# Nanobody substitutions against disks large-associated protein 4-like

The target was disks large-associated protein 4-like from Macrobrachium.

Target sequence: METRTKEIEQEKDGSLFLRIVEKEVTELRELINTAESDLGTFGDQVSEEVQGKVLAAIGKARLLSSQKIEQFRGLCQQNIDGPKGDEPAIIAADLAGFWDMVSIQVDNVRQLFKEVGDLKNKG

Starting nanobody, numbered sequentially along the chain: QVQLQESGGGLVQAGGSLRLSCTVSGRIPSDSDMGWFRQAAGKGREFVAAMEWDDGETYHTDSVKGRFTISKDSAKNTMYLQMNSLKPEDTAVYYCAHLSISSEDSGGKSHLNWGQGTQVTVSS

A model of the two together, with the target as the first chain:
């Protein structure tokens, strides 16, 4: 028998957001790996325009993972650790706001990969 | 330390326009994001729009896309939010924010600074 705990829905904190981030990074890595494999397999069978868009999508996904998401991880850790000295606290609402910003950029990158996938099927 | 001061809020009729300004004191690092967030009464802070300070690339939440435009004047160290076709649901305190993390800096420490906020009220 499964034990069920009913809790009032809570604000996402730094620990929860770190788990959300890991899922997003894994998905971005999969998209990058697929696109790189496709370039190696089909790169010379599609136009230079399509190749350029694939390379751009890969580049944006890598930059997003290495900079924006790492910046957000830093905020998550500051929330977990609490304020130091005179620094303002990073609260759950701050994290929610910045995650909205980051997630829009993640979705834009996913859309780029989807568009280039559609284009290479016609090539 | 970066300090932020918003201005340009006020009362406006639905369909109207306002332009918010965020003046920054101090040097803005090139790896900074600058952005606008808003908080309606009884709600958490919501992302509105942001700009990568170095290259000027912009991002907007879906509900404001096409209506709000973020821009900058680097010489005046000022970021703007042009808000057109305002709706009652845009009513909120609008905050300017600065986030800076250098991948080259030790520890990956984030610097998040908020302005004091400026009230925007859109009446029907």
């Amino acid at each position: 028998m499964e034990t069920r705990t009913k809790e009032i829905e809570q604000e996402k904190d730094g620990s929860l957001f770190l788990r959300i981030v890991e899922k997003e990074v894994t998905e971005l890595r999969e998209l990058i790996n697929t696109a790189e494999s496709d370039l190696g397999t089909f790169g010379d069978q599609v136009s230079e325009e399509v190749q350029g868009k694939v390379l751009a999508a890969i580049g944006k996904a890598r930059l997003l993972s290495s900079q924006k998401i790492e910046q957000f991880r830093g905020l998550c850790q500051q929330n977990i650790d609490g304020p130091k000295g005179d620094e303002p606290a990073i609260i759950a609402a701050d994290l929610a706001g910045f995650w909205d910003m980051v997630s829009i950029q993640v979705d834009n990158v996913r859309q780029l990969f989807k568009e280039v996938g559609d284009l290479k099927n016609k090539g | 330390q970066v300090q932020l001061q918003e201005s340009g809020g006020g009362l406006v009729q639905a369909g109207g326009s306002l332009r918010l300004s965020c003046t920054v004191s101090g040097r803005i690092p090139s790896d900074s994001d600058m952005g606008w967030f808003r908080q309606a009464a009884g709600k958490g802070r919501e992302f509105v729009a942001a700009m990568e300070w170095d290259d000027g690339e912009t991002y907007h939440t879906d509900s404001v896309k096409g209506r709000f435009t973020i821009s900058k004047d680097s010489a005046k160290n000022t970021m703007y939010l042009q808000m057109n076709s305002l709706k009652p649901e845009d009513t909120a305190v609008y905050y300017c924010a600065h986030l800076s993390i250098s991948s080259e800096d030790s520890g990956g420490k984030s610097h998040l600074n908020w302005g004091q906020g400026t009230q925007v009220t859109v009446s029907s």

Every structure and binding outcome here was computed rather than measured.

## The three CDR loops

The first variant, D33L/E52F/I101M/K109F, made substitutions in all three CDRs of the starting nanobody, which had no reliable placement on the target and so no contacts to assign. It was predicted to bind worse. The variant could not be placed reliably either, leaving no structural explanation, and the starting sequence remained the baseline.

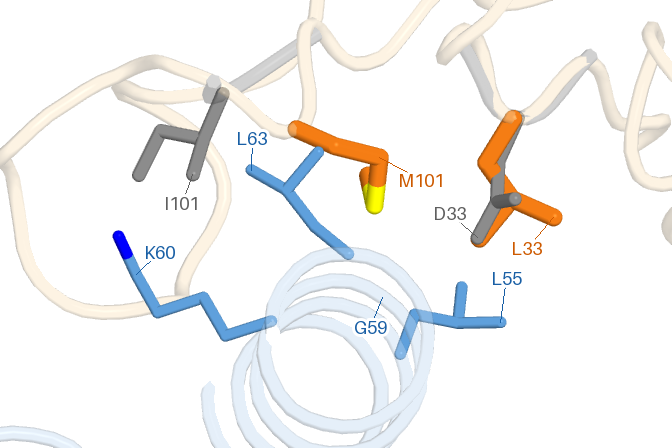
I101M and D33L near target L55, K60 and L63, with the old binder laid onto the new pose, old side chains in gray, new ones in orange and target residues in blue. These views use one predicted model apiece and draw its polar contacts as dashes; the discussion ignores those that don't recur across predictions.

D33M/A50V/G108K/S110T also spanned the three loops, again with no known contacts for the old residues. This set was expected to enhance affinity greatly and became the baseline. In the now well-defined complex, binder M33 lay against target K68 and M101, and binder V50 also met target M101. Binder T110 hydrogen-bonded to the backbone of target Q71 and rested on G74 and L75, while binder K108 found no consistent partner. The added nonpolar contact may have helped seat the nanobody, but no single substitution could be credited.

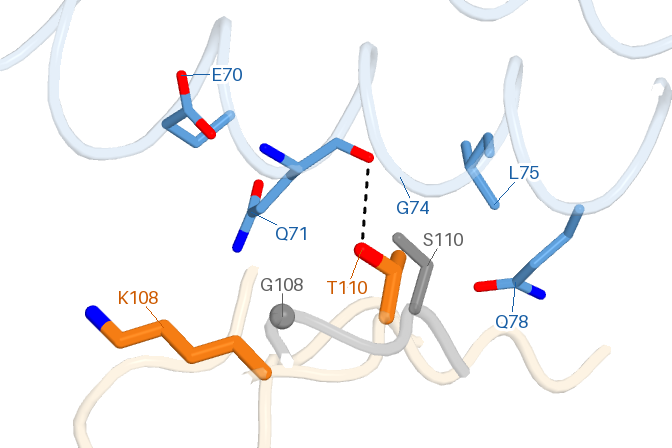
S110T and G108K with target E70, Q71, G74, L75 and Q78.

Next came E57Y/I101R/K109N/T110A. Binder E57 and K109 had formed salt bridges with target K60 and E87, respectively, while binder I101 touched target Q71 and binder T110 bonded to its backbone. Predicted binding was far worse, and no credible complex emerged. Giving up charge pairs and the threonine hydroxyl together was a plausible cause, though the individual costs could not be separated.

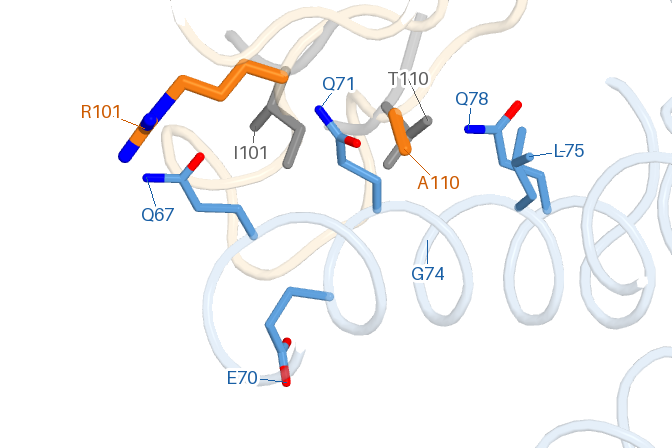
T110A and I101R with target Q67, E70, Q71, G74 and L75.

I101L altered only the CDR3 isoleucine lying against target Q71. The variant was predicted to bind better and was carried forward. Leucine kept that contact, and binder framework residue F47 gained one with target G97. Leucine branches farther from the backbone than isoleucine, which may have let the loop settle more comfortably with the same nonpolar bulk.

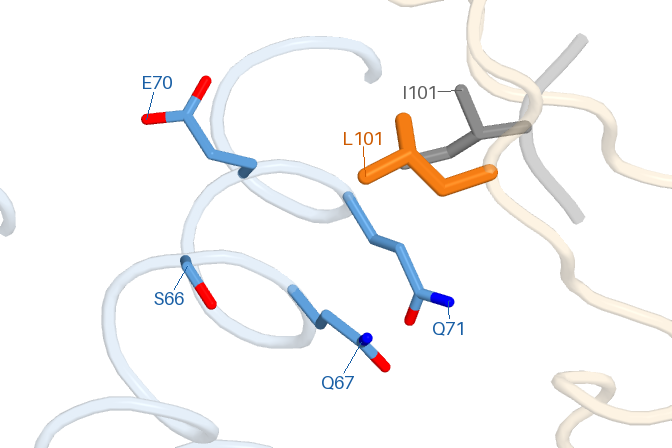
I101L beside target S66, Q67, E70 and Q71.

## Contacts around target Q71, I104 and Q105

In D31F/Y59F/S100N/L112I, the outgoing D31 and S100 had only grazed target Q71. Binder Y59 in CDR2 had rested on target I104 and Q105, and binder L112 in CDR3 on target L75 and F98. The combination was expected to reduce affinity sharply. It gave no dependable binding geometry, so the contacts could not show which substitution was responsible.

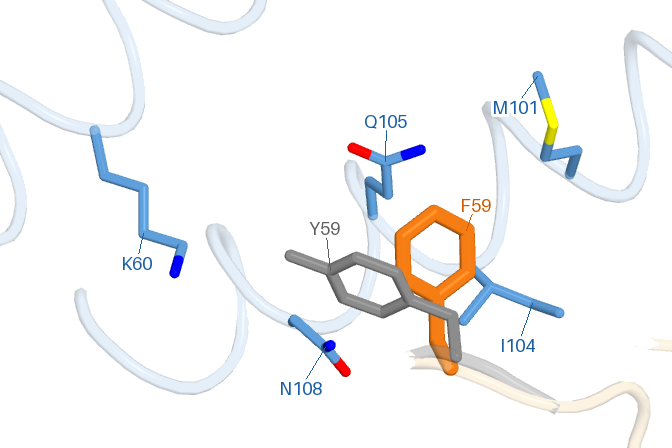
Y59F near target M101, I104 and Q105, with the variant laid onto the earlier design's pose.

D31G/Y59L/L101S/L112E revisited three of those positions and added binder L101, the neighbor of target Q71. It too was predicted to bind far worse, with its placement unresolved. A glutamate facing the nonpolar target residues L75 and F98 was one likely liability, and the smaller, polar serine at binder position 101 was another.

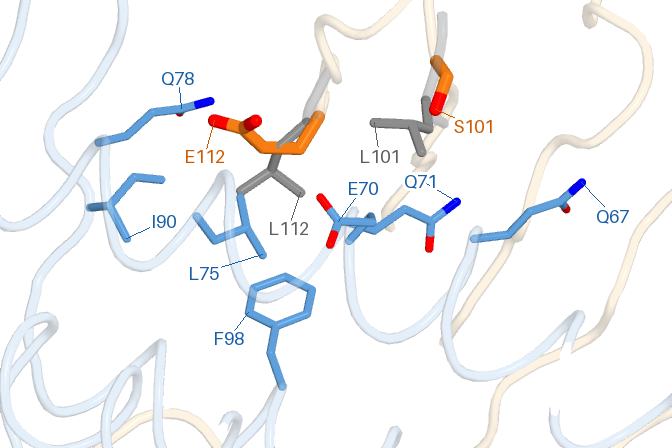
L112E and L101S near target Q71, L75 and F98, with the variant superimposed on the earlier design's pose.

Y59D replaced just the tyrosine covering target I104 and Q105. A large loss of affinity was predicted, and the nanobody no longer docked convincingly. Aspartate is short and costly to strip of water, so it was probably a poor partner for the target's isoleucine.

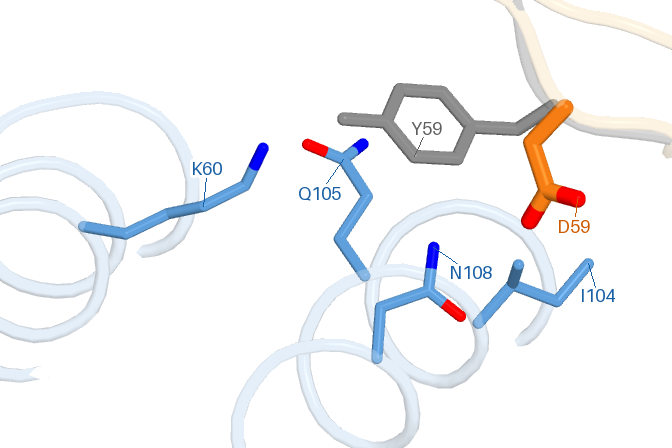
Y59D near target I104, Q105 and N108, with the variant overlaid on the earlier design's pose.

S100N, on its own, changed the CDR3 serine that brushed target Q71. It was expected to reduce affinity greatly. Asparagine made the same marginal contact, so the interface did not explain the loss, although an effect on loop shape was possible. This substitution alone might have accounted for the result of D31F/Y59F/S100N/L112I.

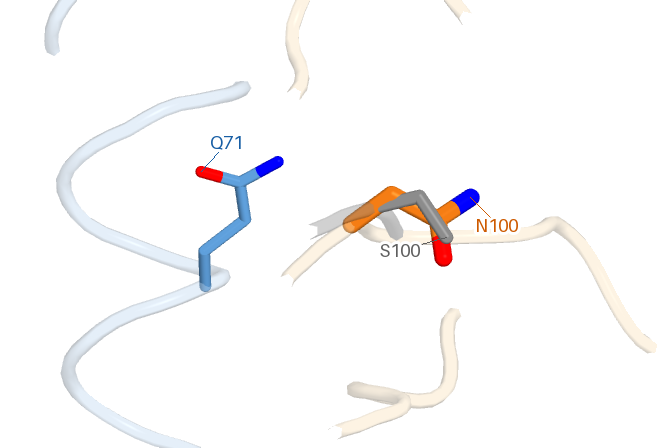
S100N next to target Q71.

## Around target K60 and K68

E57F put an aromatic ring in place of the CDR2 glutamate paired with target K60. The variant was predicted to bind much worse. The nanobody shifted, bringing its F57 onto target M101, I104 and Q105. Binder D31 and M33 gained contacts with target Q71, and M33 also reached target F98. Meanwhile, binder F37 left target G97, and binder F47 left target D100 and M101. The new contacts apparently could not repay the loss of the salt bridge and framework packing.

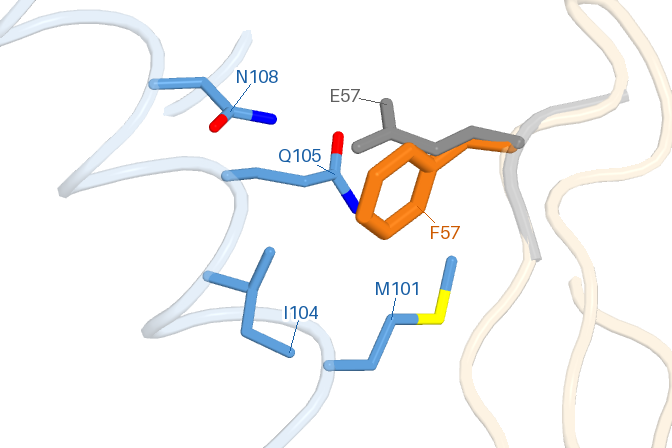
E57F with target M101, I104, Q105 and N108, the old binder laid onto the new pose.

M33D restored the starting residue in CDR1, where methionine had been lying against target K68. The reversion was expected to enhance affinity and joined the baseline. Aspartate formed a salt bridge with that lysine, suggesting that an opposite charge suited it better than nonpolar contact. Methionine had arrived in a favorable group of substitutions, yet proved dispensable when examined alone in this background.

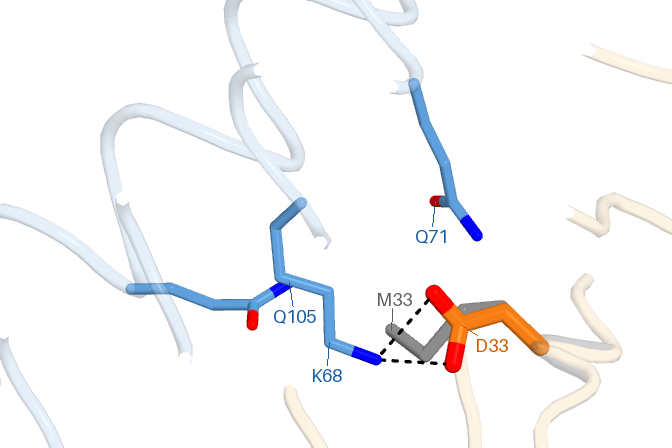
M33D with target K68, Q71 and Q105.

## CDR2 and CDR3 along the target helices

E52D/Y59L/K109H/T110D involved both loops. Binder E52 had paired with target K68, binder Y59 had covered target I104 and Q105, and binder K109 by now only skimmed target E87. Binder T110 had nestled against target Q71, G74 and L75, with hydrogen bonds involving backbone atoms to Q71 and Q78. Binding was predicted to be far worse, and no trustworthy complex formed. Placing a charge in the threonine's close-fitting site was a reasonable suspect, but this variant did not isolate it.

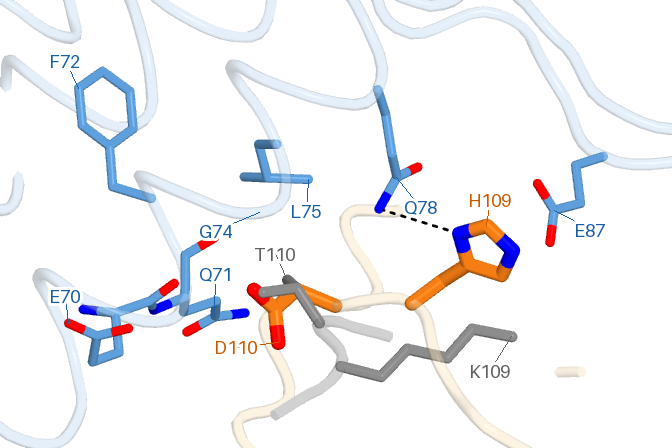
T110D and K109H with target Q71, G74, L75, Q78 and E87.

Y59F removed only the hydroxyl from the ring resting on target I104 and Q105. Predicted affinity was essentially unchanged, and the baseline kept tyrosine. Phenylalanine held the same contacts, while binder L99 picked up target M101. The hydroxyl therefore seemed to contribute little.

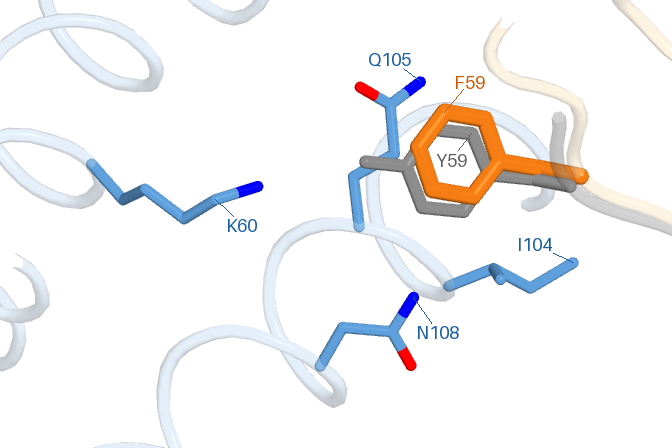
Y59F beside target K60, I104, Q105 and N108.

T110H exchanged the threonine seated among target Q71, G74, L75 and Q78 for histidine. This was expected to reduce affinity severely. Histidine made no lasting target contact, and the nanobody moved. Binder E52, L99 and L101 lost their packing against target K68, L75 and E70, respectively, although binder Y59 reached target N108 and binder L101 reached target K68. A helical glycine such as target G74 leaves a shallow hollow, which probably had room for threonine but not for a ring.

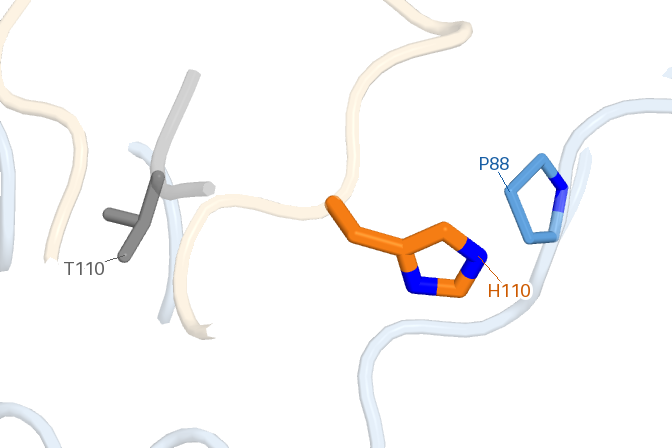
T110H and target P88, with the old binder superimposed on the new pose.

E52L took away a CDR2 glutamate that both lay along target K68 and formed a salt bridge with it. The variant was predicted to bind about as well as the baseline and was not adopted. Leucine preserved the packing, binder D33 gained a hydrogen bond to target Q71, and binder Y59 and L99 met target N108 and M101. These gains may have offset the missing salt bridge, or binder D33 may already have been enough to balance the lysine's charge.

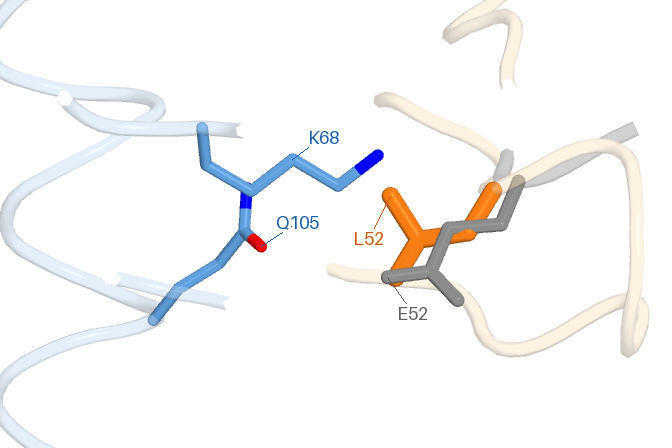
E52L with target K68 and Q105.

With T110Y, tyrosine replaced the threonine that bonded to target Q71 and Q78 and covered G74 and L75. Predicted affinity fell steeply, and the nanobody had no reliable placement. As with histidine, the ring was probably too bulky, and tyrosine's hydroxyl would have been too far out to stand in for threonine's.

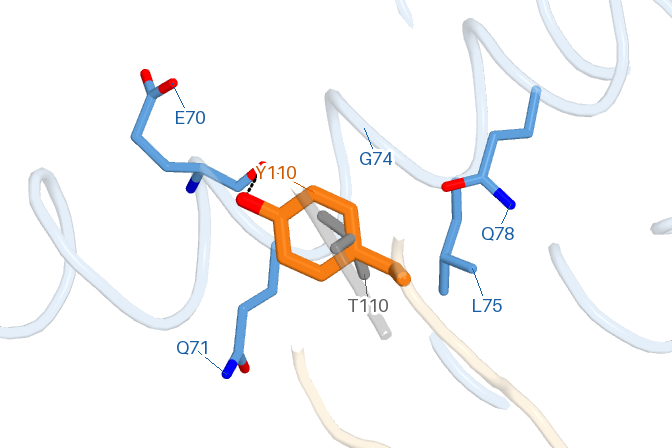
T110Y with target E70, Q71, G74, L75 and Q78.

L101G/K108Y/K109N/L112H was confined to CDR3. Binder L101 had contacted target E70 and Q71, binder L112 had contacted target L75 and F98, and the two lysines had lightly brushed target S66 and E87. The variant was predicted to bind far worse and yielded no convincing complex. Losing the packing of both leucines seemed the likelier cause, though the lysine substitutions could not be ruled out.

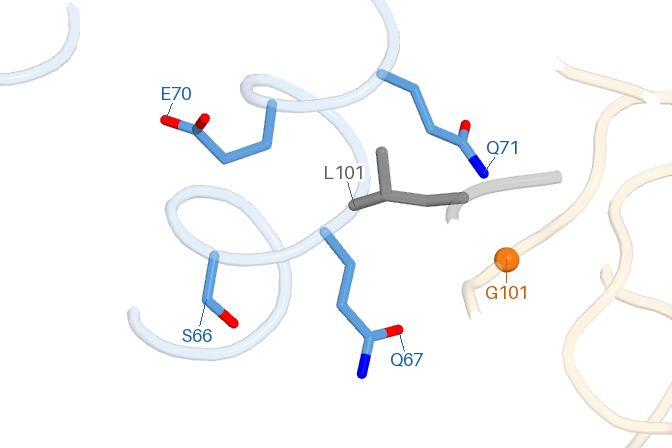
L101G near target S66, Q67, E70 and Q71, with the variant laid onto the earlier design's pose.

Y59L swapped the aromatic ring over target I104 and Q105 for an aliphatic side chain. Little change in affinity was expected, so the baseline stood. Leucine retained those contacts and added target M101, while binder K109 formed a salt bridge with target E87. Together with Y59F and Y59D, this suggested that the position needed nonpolar bulk, aromatic or otherwise. It also pointed toward the accompanying substitutions as the trouble in the earlier combinations containing Y59L.

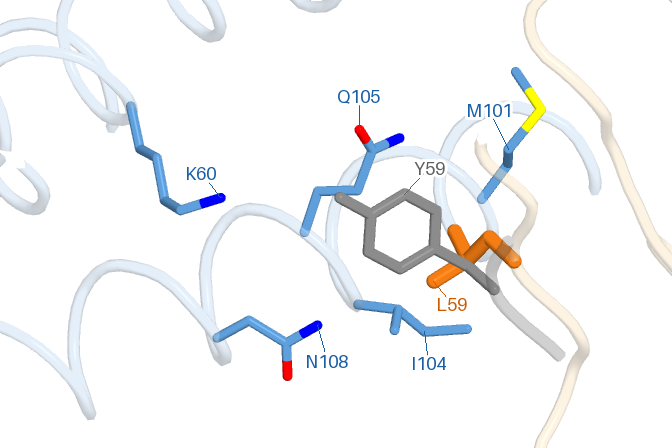
Y59L with target K60, M101, I104, Q105 and N108.

## The whole interface

The best design carried A50V/I101L/G108K/S110T, with position 33 back at its original aspartate. It was predicted to bind far better than the starting nanobody, through a confidently modelled interface.

Final sequence: QVQLQESGGGLVQAGGSLRLSCTVSGRIPSDSDMGWFRQAAGKGREFVAVMEWDDGETYHTDSVKGRFTISKDSAKNTMYLQMNSLKPEDTAVYYCAHLSLSSEDSGKKTHLNWGQGTQVTVSS

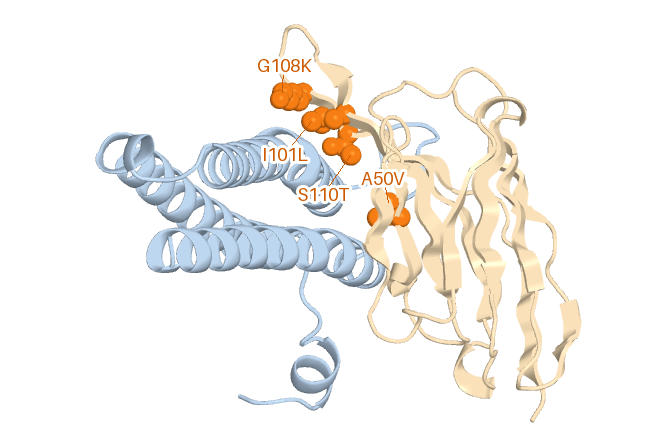
The final complex, with the target in pale blue, the binder in pale orange and side chains that differ from the start as orange spheres.

The predictions favored a nonpolar center over target L75, G97, F98, M101 and I104. The binder supplied it through framework F37, F47 and W114 and loop residues V50, L99 and L112, although none was tested by a single substitution. Beside it, binder position 59 needed a sizeable hydrophobic side chain, with tyrosine, phenylalanine and leucine about equal.

Around that center, the models favored acidic binder residues at 33 and 57, facing target K68 and K60. Binder R45 also paired with target D94 but was never varied, and the charge at binder position 52 was optional. In CDR3, the preferred residues were a compact, hydrogen-bonding threonine at 110, leucine over isoleucine at 101, and serine at 100.

The clearest things to avoid in the binder were a ring at 110, aspartate at 59, phenylalanine in place of E57 and asparagine at 100. Each was enough by itself to cause a large predicted loss of affinity.